The target was a BadM/Rrf2 family transcriptional regulator from Deferribacterales.

Target sequence: MKVTRASDYAIRALIHMAHKPLGTTFMRSELAAECEIPDSFLGKILQNLAKSEILSSERGKKGGFKVAKNPAEITVYDIISAIEGDIALNKCIFDEDFCSLVHSCTAHNMWSDIQDNLVEMLKSYSLAKLTEKY

Starting minibinder sequence: DDFDELFERFDDFFEENAEDFSEGFIDEFRRAAREAREFLEERGRDDVDDLIYMIYYMFRDDNELLREFFQ

Folding the sequences together gives this model.
């Protein structure tokens, strides 16, 4: 598993936003400049975060993005899932057709156990916790 | 260089599949891809796989034919 550039930038942008009062609206270009992220790439990241209800978006001259809920209720797992989709260490975990022995495979059971622990660790970190060190 | 070759492959792809894409979409694609390229170049980066990843991420949900191109 590899934390992608999109997930890294999403976390960077959300930490920046969470340092301001809840309800603060941010323009995409403003976030892109301050966080050093390509503008169009950030646009896609913000759209995915809005689709997952981590952000809310508004259109128009005063439109932009804002954190949609309490940062304490947003986990790193939620952020990565919004950006990457399902988290998997290998194809065997999420594609039973990939390996016909998946239900009896000892290696599959090991990867499933590791996967579950990874997910639990990611859920233990909230956006609020990440922002405390700012 | 590798970035120039990638953009030539994009041009060839859109030329070969002109009926599947609006002119507006192709313009948006080229603008976003160029922006990502310039972002990397300004920071001394020349990793074509990084550029491919960013472009793929931006457009992977918009068109099935594009998704296949990036495979």
């Amino acid at each position: 598993m590899k934390v992608t550039r999109a997930s890294d930038y999403a976390i960077r942008a959300l930490i920046h936003m969470a340092h301001k009062p809840l309800g603060t609206t941010f323009m995409r270009s403003e976030l892109a400049a301050e966080c050093e992220i390509p503008d169009s790439f950030l646009g896609k990241i913000l759209q995915n975060l809005a689709k997952s209800e981590i952000l809310s978006s508004e259109r128009g001259k005063k439109g932009g993005f804002k954190v949609a809920k309490n940062p304490a209720e947003i986990t790193v797992y939620d952020i990565i899932s919004a950006i990457e989709g399902d988290i998997a260490l290998n194809k065997c975990i999420f594609d039973e057709d990939f390996c016909s022995l998946v239900h009896s495979c000892t290696a599959h059971n090991m990867w499933s156990d590791i996967q579950d622990n990874l997910v639990e660790m990611l859920k233990s970190y909230s956006l609020a916790k990440l922002t405390e060190k700012y | 260089d590798d970035f120039d070759e990638l953009f030539e492959r994009f041009d060839d792809f859109f030329e070969e599949n002109a009926e599947d894409f609006s002119e507006g979409f192709i313009d948006e694609f080229r603008r976003a891809a160029r922006e990502a390229r310039e972002f990397l170049e300004e920071r001394g980066r020349d990793d074509v796989d990084d550029l491919i990843y960013m472009i793929y991420y931006m457009f992977r949900d918009d068109n099935e034919l594009l998704r296949e191109f990036f495979q």

Every structure and binding effect below was computed, not measured.

## Step 1: position 35

The first swap was E to K at position 35, in binder helix 2. E35 had hydrogen-bonded to the target's D39 and S40 backbone and S40 side chain, despite D39's nearby negative charge. Predicted annotation: strongly affinity-reducing.

The complex could not be modelled reliably. Those hydrogen bonds probably mattered more than relieving the repulsion. The starting design remained the incumbent, the best so far.

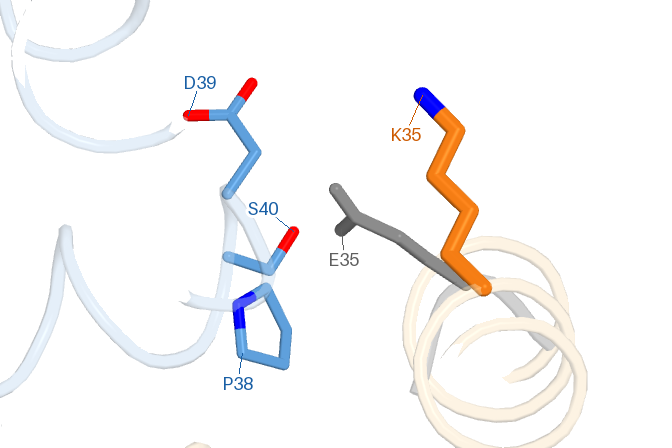
E to K at position 35 near target P38, D39 and S40, with the old side chain gray, the new one orange and target residues blue. The close-ups each come from a single predicted structure, whose polar contacts are dashed; the text counts only contacts that most of the models share.

## Step 2: positions 57, 58 and 60

Helix 3 took Y to F at position 57, M to Y at 58 and R to L at 60. Y57 had touched target A6, F41, K44, I45 and I83 and hydrogen-bonded to N48. M58 had rested against target S40 and F41, and R60 had hydrogen-bonded to the target's I83 backbone. With these swaps included, the binder was predicted to underperform the incumbent badly.

No dependable placement emerged, and no single swap could be blamed.

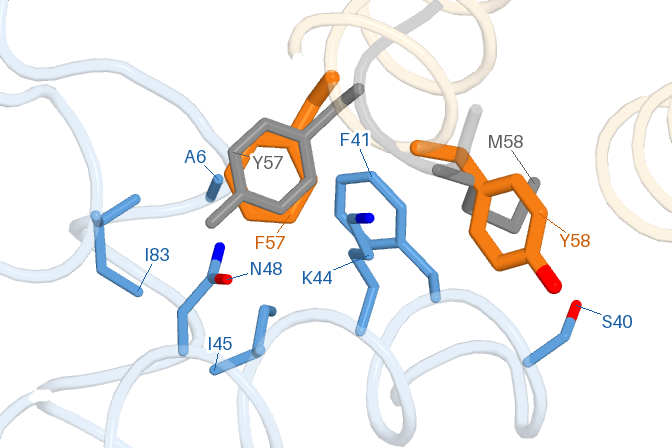
Y to F at position 57 and M to Y at 58, near target S40, F41, N48 and I83.

## Step 3: positions 35, 54 and 60

This step combined E to N at position 35, M to L at 54 and R to L at 60. E35 had held target D39 and S40, M54 in helix 3 had touched target R5 and F41, and R60 had reached target I83. When these were introduced, the modelled complex was weaker.

N35 kept the backbone hydrogen bonds but lost the one to target S40's side chain. L54 touched only target F41, and L60 had no lasting partner. Binder Y53 and Y57 also lost some packing, so several small losses may have added up.

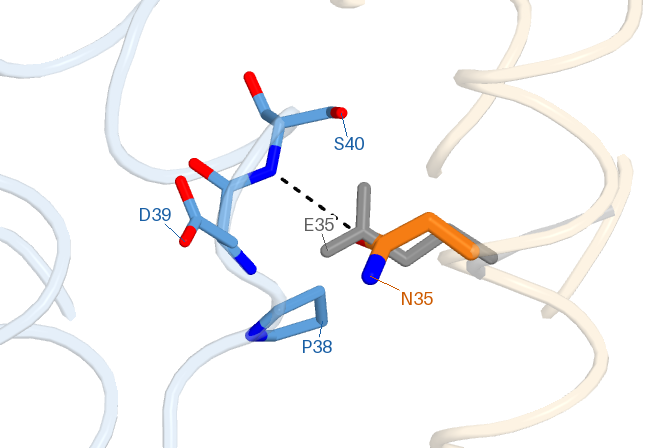
E to N at position 35, beside target P38, D39 and S40.

## Step 4: positions 39 and 43

Helix 2 took F to L at position 39 and R to V at 43. F39 had covered target E36, I37 and P38, while R43 had formed a salt bridge with target E36. On evaluation, this binder was predicted to bind more weakly than the incumbent.

Its placement was uncertain. Valine cannot form the salt bridge, and leucine may have covered the target loop less well.

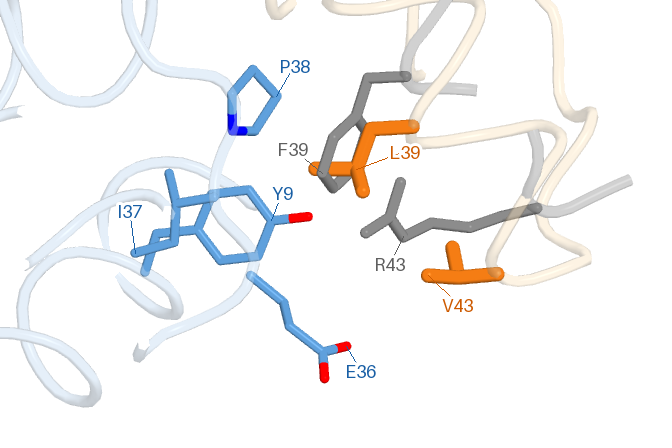
F to L at position 39 and R to V at 43, near target Y9, E36, I37 and P38.

## Step 5: position 45

The swap was E in place of R at position 45, in a binder loop. R45 had sat close to the likewise positive target R5. The predicted affinity conferred by this swap far exceeded the incumbent's.

E45 formed a salt bridge with target R5, and binder E35 gained contact with target P38. Turning repulsion into attraction was the likely reason. This design became the incumbent.

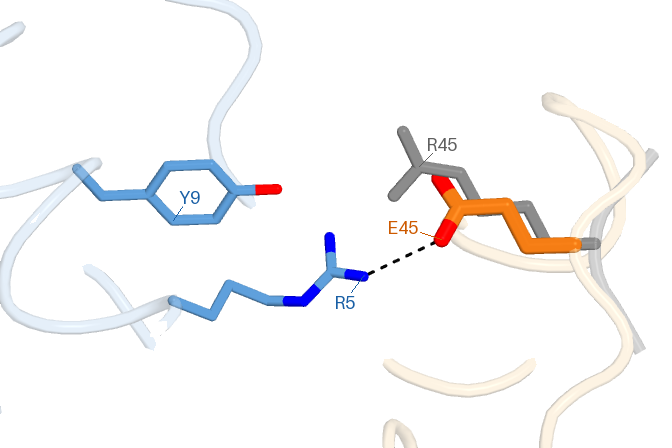
R to E at position 45, near target R5 and Y9.

## Step 6: positions 53 and 58

Helix 3 took Y to A at position 53 and M to Y at 58. Y53 had lain against target T4, R5, A6 and F41, hydrogen-bonding to T4. M58 had touched target S40 and F41. Computed annotation for the pair: sharply affinity-reducing.

No trustworthy complex was obtained. Lost packing at 53, crowding at 58, or both could have been responsible.

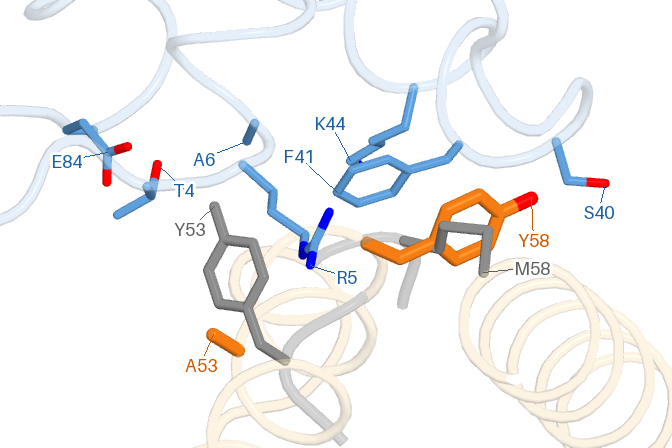
Y to A at position 53 and M to Y at 58, near target T4, R5, A6, S40 and F41.

## Step 7: positions 35, 43 and 61

The swaps were E to G at position 35, R to K at 43 and D to N at 61, in helix 3. The old residues had engaged the target's P38 to S40 stretch, E36 and K44, respectively, the last two through salt bridges. As long as it carried these swaps, the binder was expected to fall far short of the incumbent.

K43 kept its bridge, but G35 and N61 lost their partners. Binder D62 took over target K44, while binder Y53 and Y57 lost contact with target F41 and I45, respectively. Glycine, which lacks a side chain and destabilizes helices, was a plausible contributor.

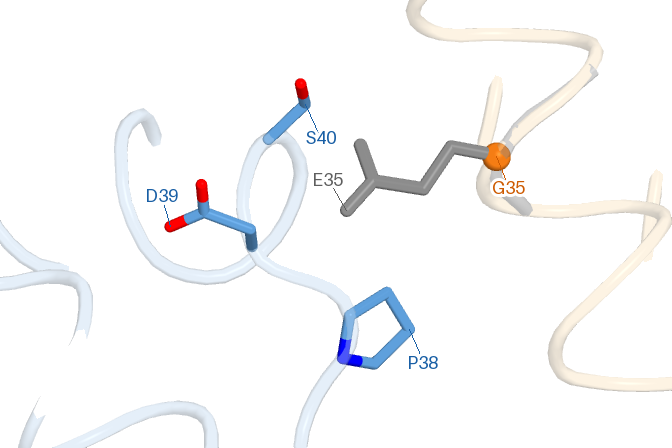
E to G at position 35, beside target P38, D39 and S40.

## Step 8: positions 54 and 60

This step paired M to L at position 54 with R to S at 60. In the incumbent, M54 had touched target R5, P38 and F41, and R60 had bonded to the target's I83 backbone. With both introduced, the predicted complex was weaker.

Binder L54 and E35 both lost target P38, and S60 made no stable contact. Branched leucine may have lacked methionine's reach, though its effect was not isolated.

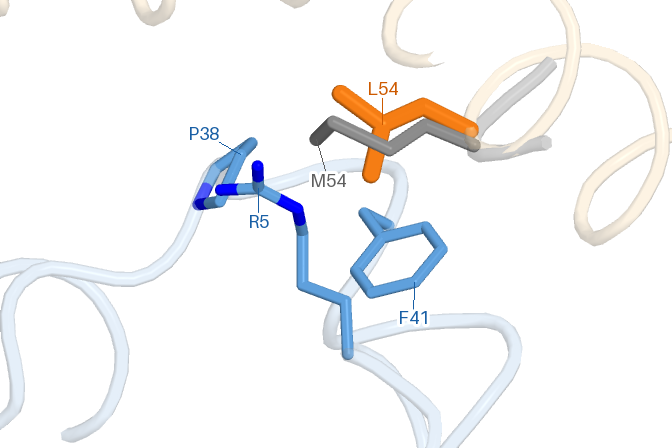
M to L at position 54, near target R5, P38 and F41.

## Step 9: positions 50 and 57

Helix 3 took D to E at position 50 and Y to N at 57. D50 had formed a salt bridge with target R5, and Y57 had filled the patch around target F41, I45 and I83. Once evaluated, this binder was predicted to bind much more weakly than the incumbent.

Its position on the target was unresolved. Small, polar asparagine probably suited that largely hydrophobic patch poorly, although E50 may have contributed.

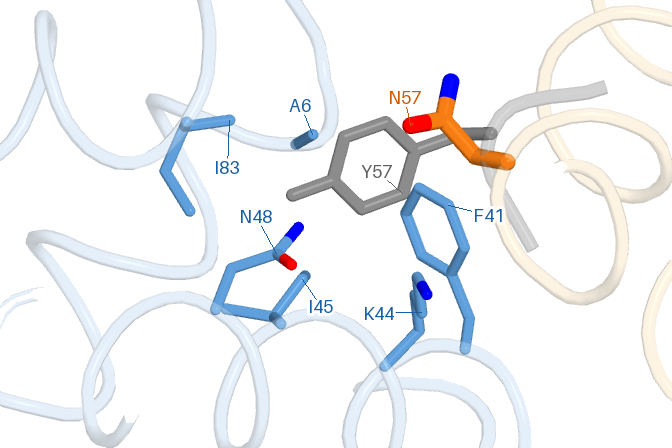
Y to N at position 57, near target A6, F41, I45, N48 and I83.

## Step 10: positions 35, 45 and 60

The swaps were E to P at position 35, E to D at 45 and R to V at 60. The old residues had contacted the target's P38 to S40 stretch, R5 and I83, respectively. The computed affinity trailed the incumbent's by a wide margin.

D45 still bridged to target R5, but P35 and V60 had no lasting contacts. Proline could not replace glutamate's hydrogen bonds and may also have distorted helix 2.

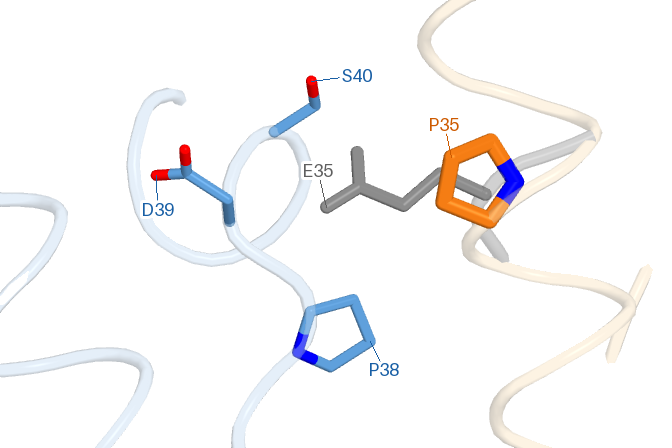
E to P at position 35, beside target P38, D39 and S40.

## Step 11: positions 39 and 70

This step paired F to Y at position 39 with F to L at 70, in helix 4. F39 had covered target E36, I37 and P38, whereas F70 had no regular target partner. Predicted annotation: affinity-enhancing.

Y39 still lay against target I37 and P38, added packing and a hydrogen bond with target Y9, and bonded to the target's E36 backbone. L70 stayed out of the interface. The added hydroxyl was the likelier cause, though untested alone. Both swaps were carried forward.

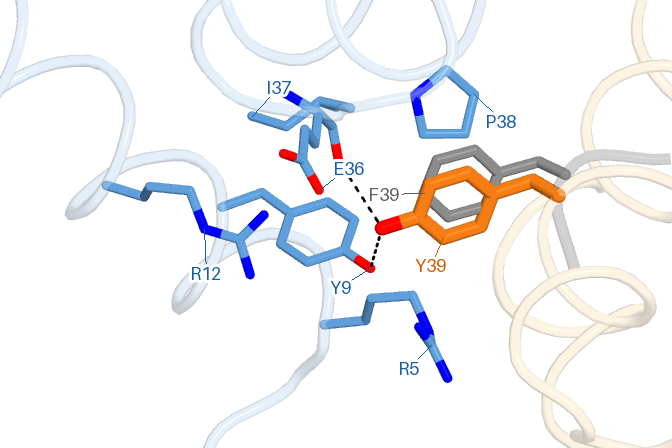
F to Y at position 39, near target Y9, E36, I37 and P38.

## Step 12: position 32

The swap was A to L at position 32, in helix 2, where alanine had only grazed target S40. With leucine included, the binder was predicted to underperform the incumbent by a large margin.

L32 pressed against target S40, but binder E35 lost its packing against target P38 and D39 and its bond to the D39 backbone. The extra bulk apparently displaced a more valuable interaction.

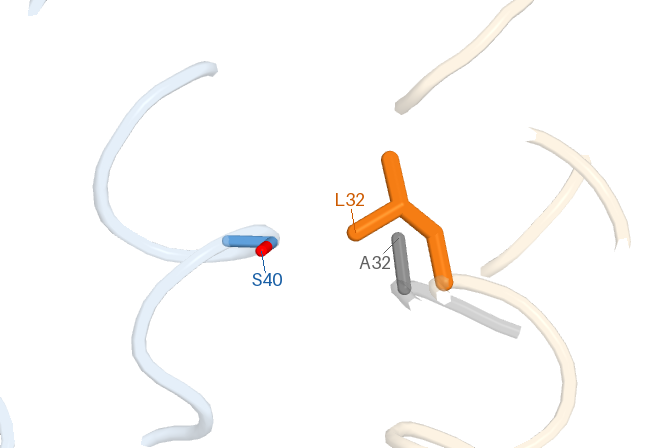
A to L at position 32, beside target S40.

## Step 13: position 54

The swap was M to E at position 54, where methionine had nestled among target R5, P38 and F41. When it was introduced, the computed complex was far weaker.

No reliable arrangement was found. Burying a charge against target P38 and F41 probably cost more than any attraction to R5 could repay.

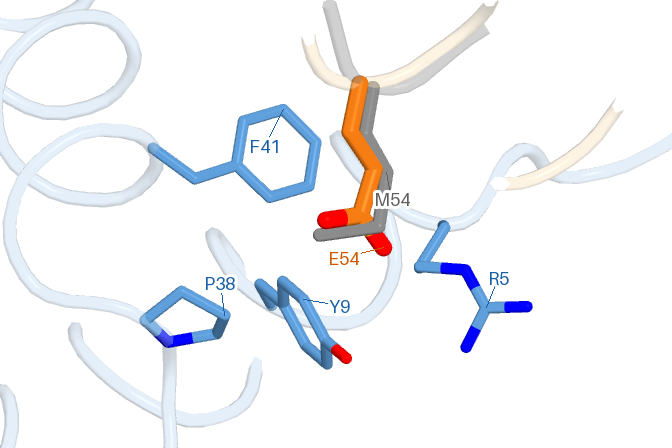
M to E at position 54, near target R5, Y9, P38 and F41.

## Step 14: positions 52, 53 and 57

Helix 3 took I to R at position 52, Y to E at 53 and Y to F at 57. I52 had made no consistent target contact. Y53 had touched target T4, R5, A6 and F41, with hydrogen bonds to T4 and the A6 backbone. Y57 had occupied the hydrophobic patch and bonded to target N48. On evaluation, this binder was predicted to bind more strongly than the incumbent.

E53 traded the tyrosine's contacts for a salt bridge with target K2. F57 kept the ring's packing, and binder R60 took over the bond to target N48. R52 stayed unengaged, and binder M54 lost target P38. The new charge pair may have helped, but no swap was isolated. All three entered the incumbent.

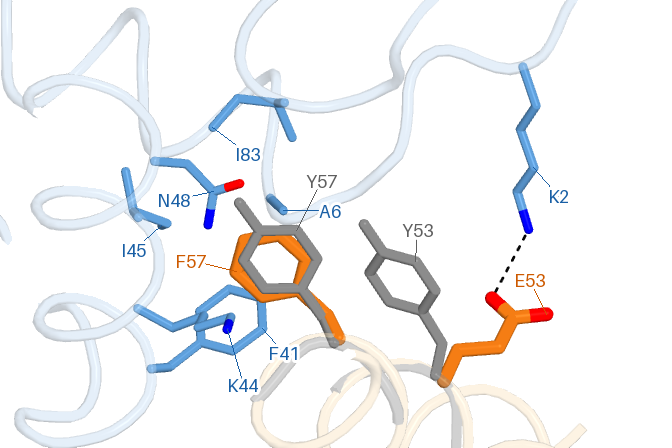
Y to F at position 57 and Y to E at 53, near target K2, A6, F41, N48 and I83.

## Step 15: position 57

The swap was F to I at position 57, whose ring had touched target A6, F41, K44, I45 and I83. The predicted affinity conferred by isoleucine fell far below the incumbent's.

I57 reached only target A6 and F41. Hydrophobicity alone seemed insufficient without an aromatic ring's size and reach.

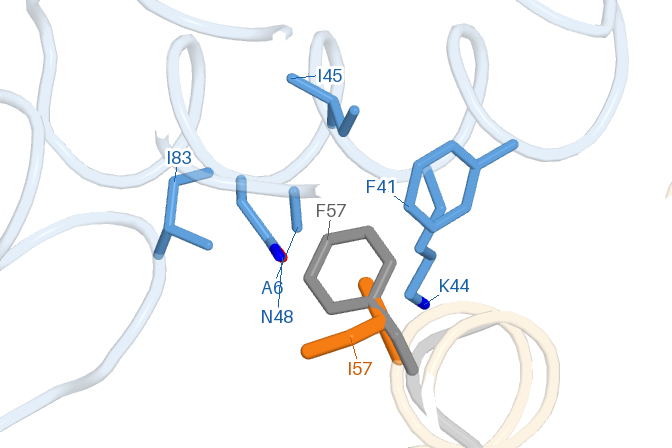
F to I at position 57, near target A6, F41, K44, I45 and I83.

## Step 16: position 60

The swap was R to Q at position 60, which had hydrogen-bonded to target N48 and the I83 backbone. Computed annotation: roughly affinity-neutral.

Q60 made no persistent contact, suggesting that those bonds added little in this design. The incumbent kept R60.

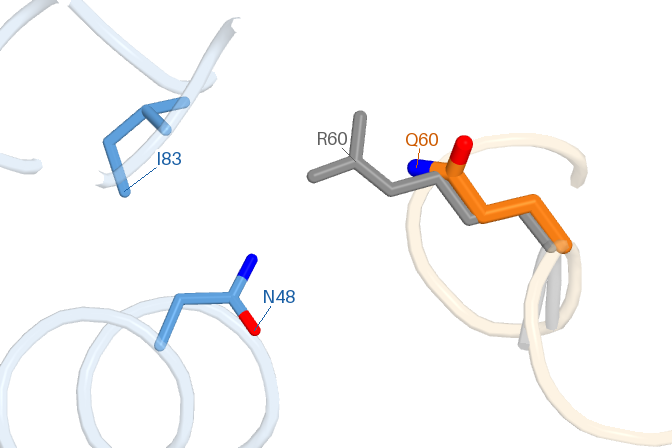
R to Q at position 60, near target N48 and I83.

## Step 17: positions 32, 43 and 60

The swaps were A to Q at position 32, R to Y at 43 and R to N at 60. A32 had brushed target S40, R43 had paired with target E36, and R60 had bonded to target N48 and I83. With these included, the binder was expected to lag far behind the incumbent.

The model could not place it with confidence. Given step 16, bulk at 32 or the missing charge at 43 seemed likelier causes than N60.

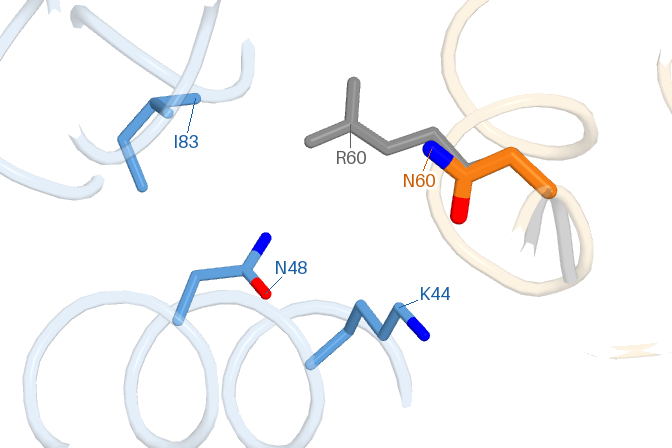
R to N at position 60, near target K44, N48 and I83.

## Final design

The best design came from step 14 and was predicted to bind far better than the start, with a confidently modelled interface. It carried F to Y at position 39, R to E at 45, I to R at 52, Y to E at 53, Y to F at 57 and F to L at 70.

Final sequence: DDFDELFERFDDFFEENAEDFSEGFIDEFRRAAREAREYLEERGEDDVDDLREMIYFMFRDDNELLREFLQ

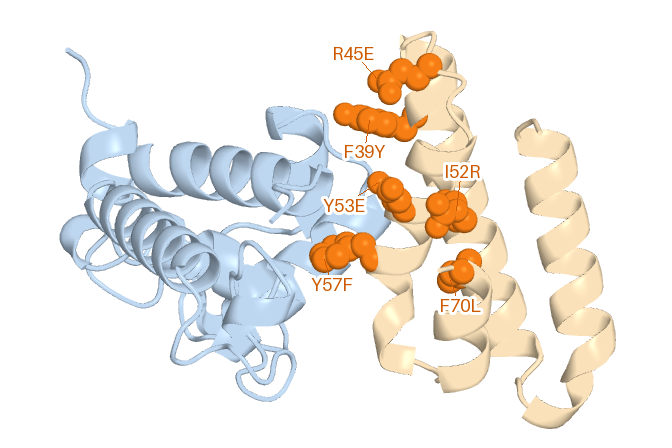
The final complex, with the target pale blue, the binder pale orange and side chains that differ from the start as orange spheres.

## What the predictions favored

The predictions favored a hydrophobic center around target F41: an aromatic ring at binder position 57, supported by methionines at 54 and 58. Around it they favored complementary charges, with binder acids at 45 and 50 facing target R5, at 53 facing K2 and at 61 facing K44, and a base at 43 facing target E36. Of these charges, only position 45 was tested alone.

In binder helix 2, they favored tyrosine at 39 to reach target Y9, glutamate at 35 to hydrogen-bond with target D39 and S40, and a small residue at 32 to leave room. Position 60 tolerated glutamine. They argued against bulk at 32, replacing E35, a positive charge at 45, an acid at 54 and a smaller, nonaromatic side chain at 57.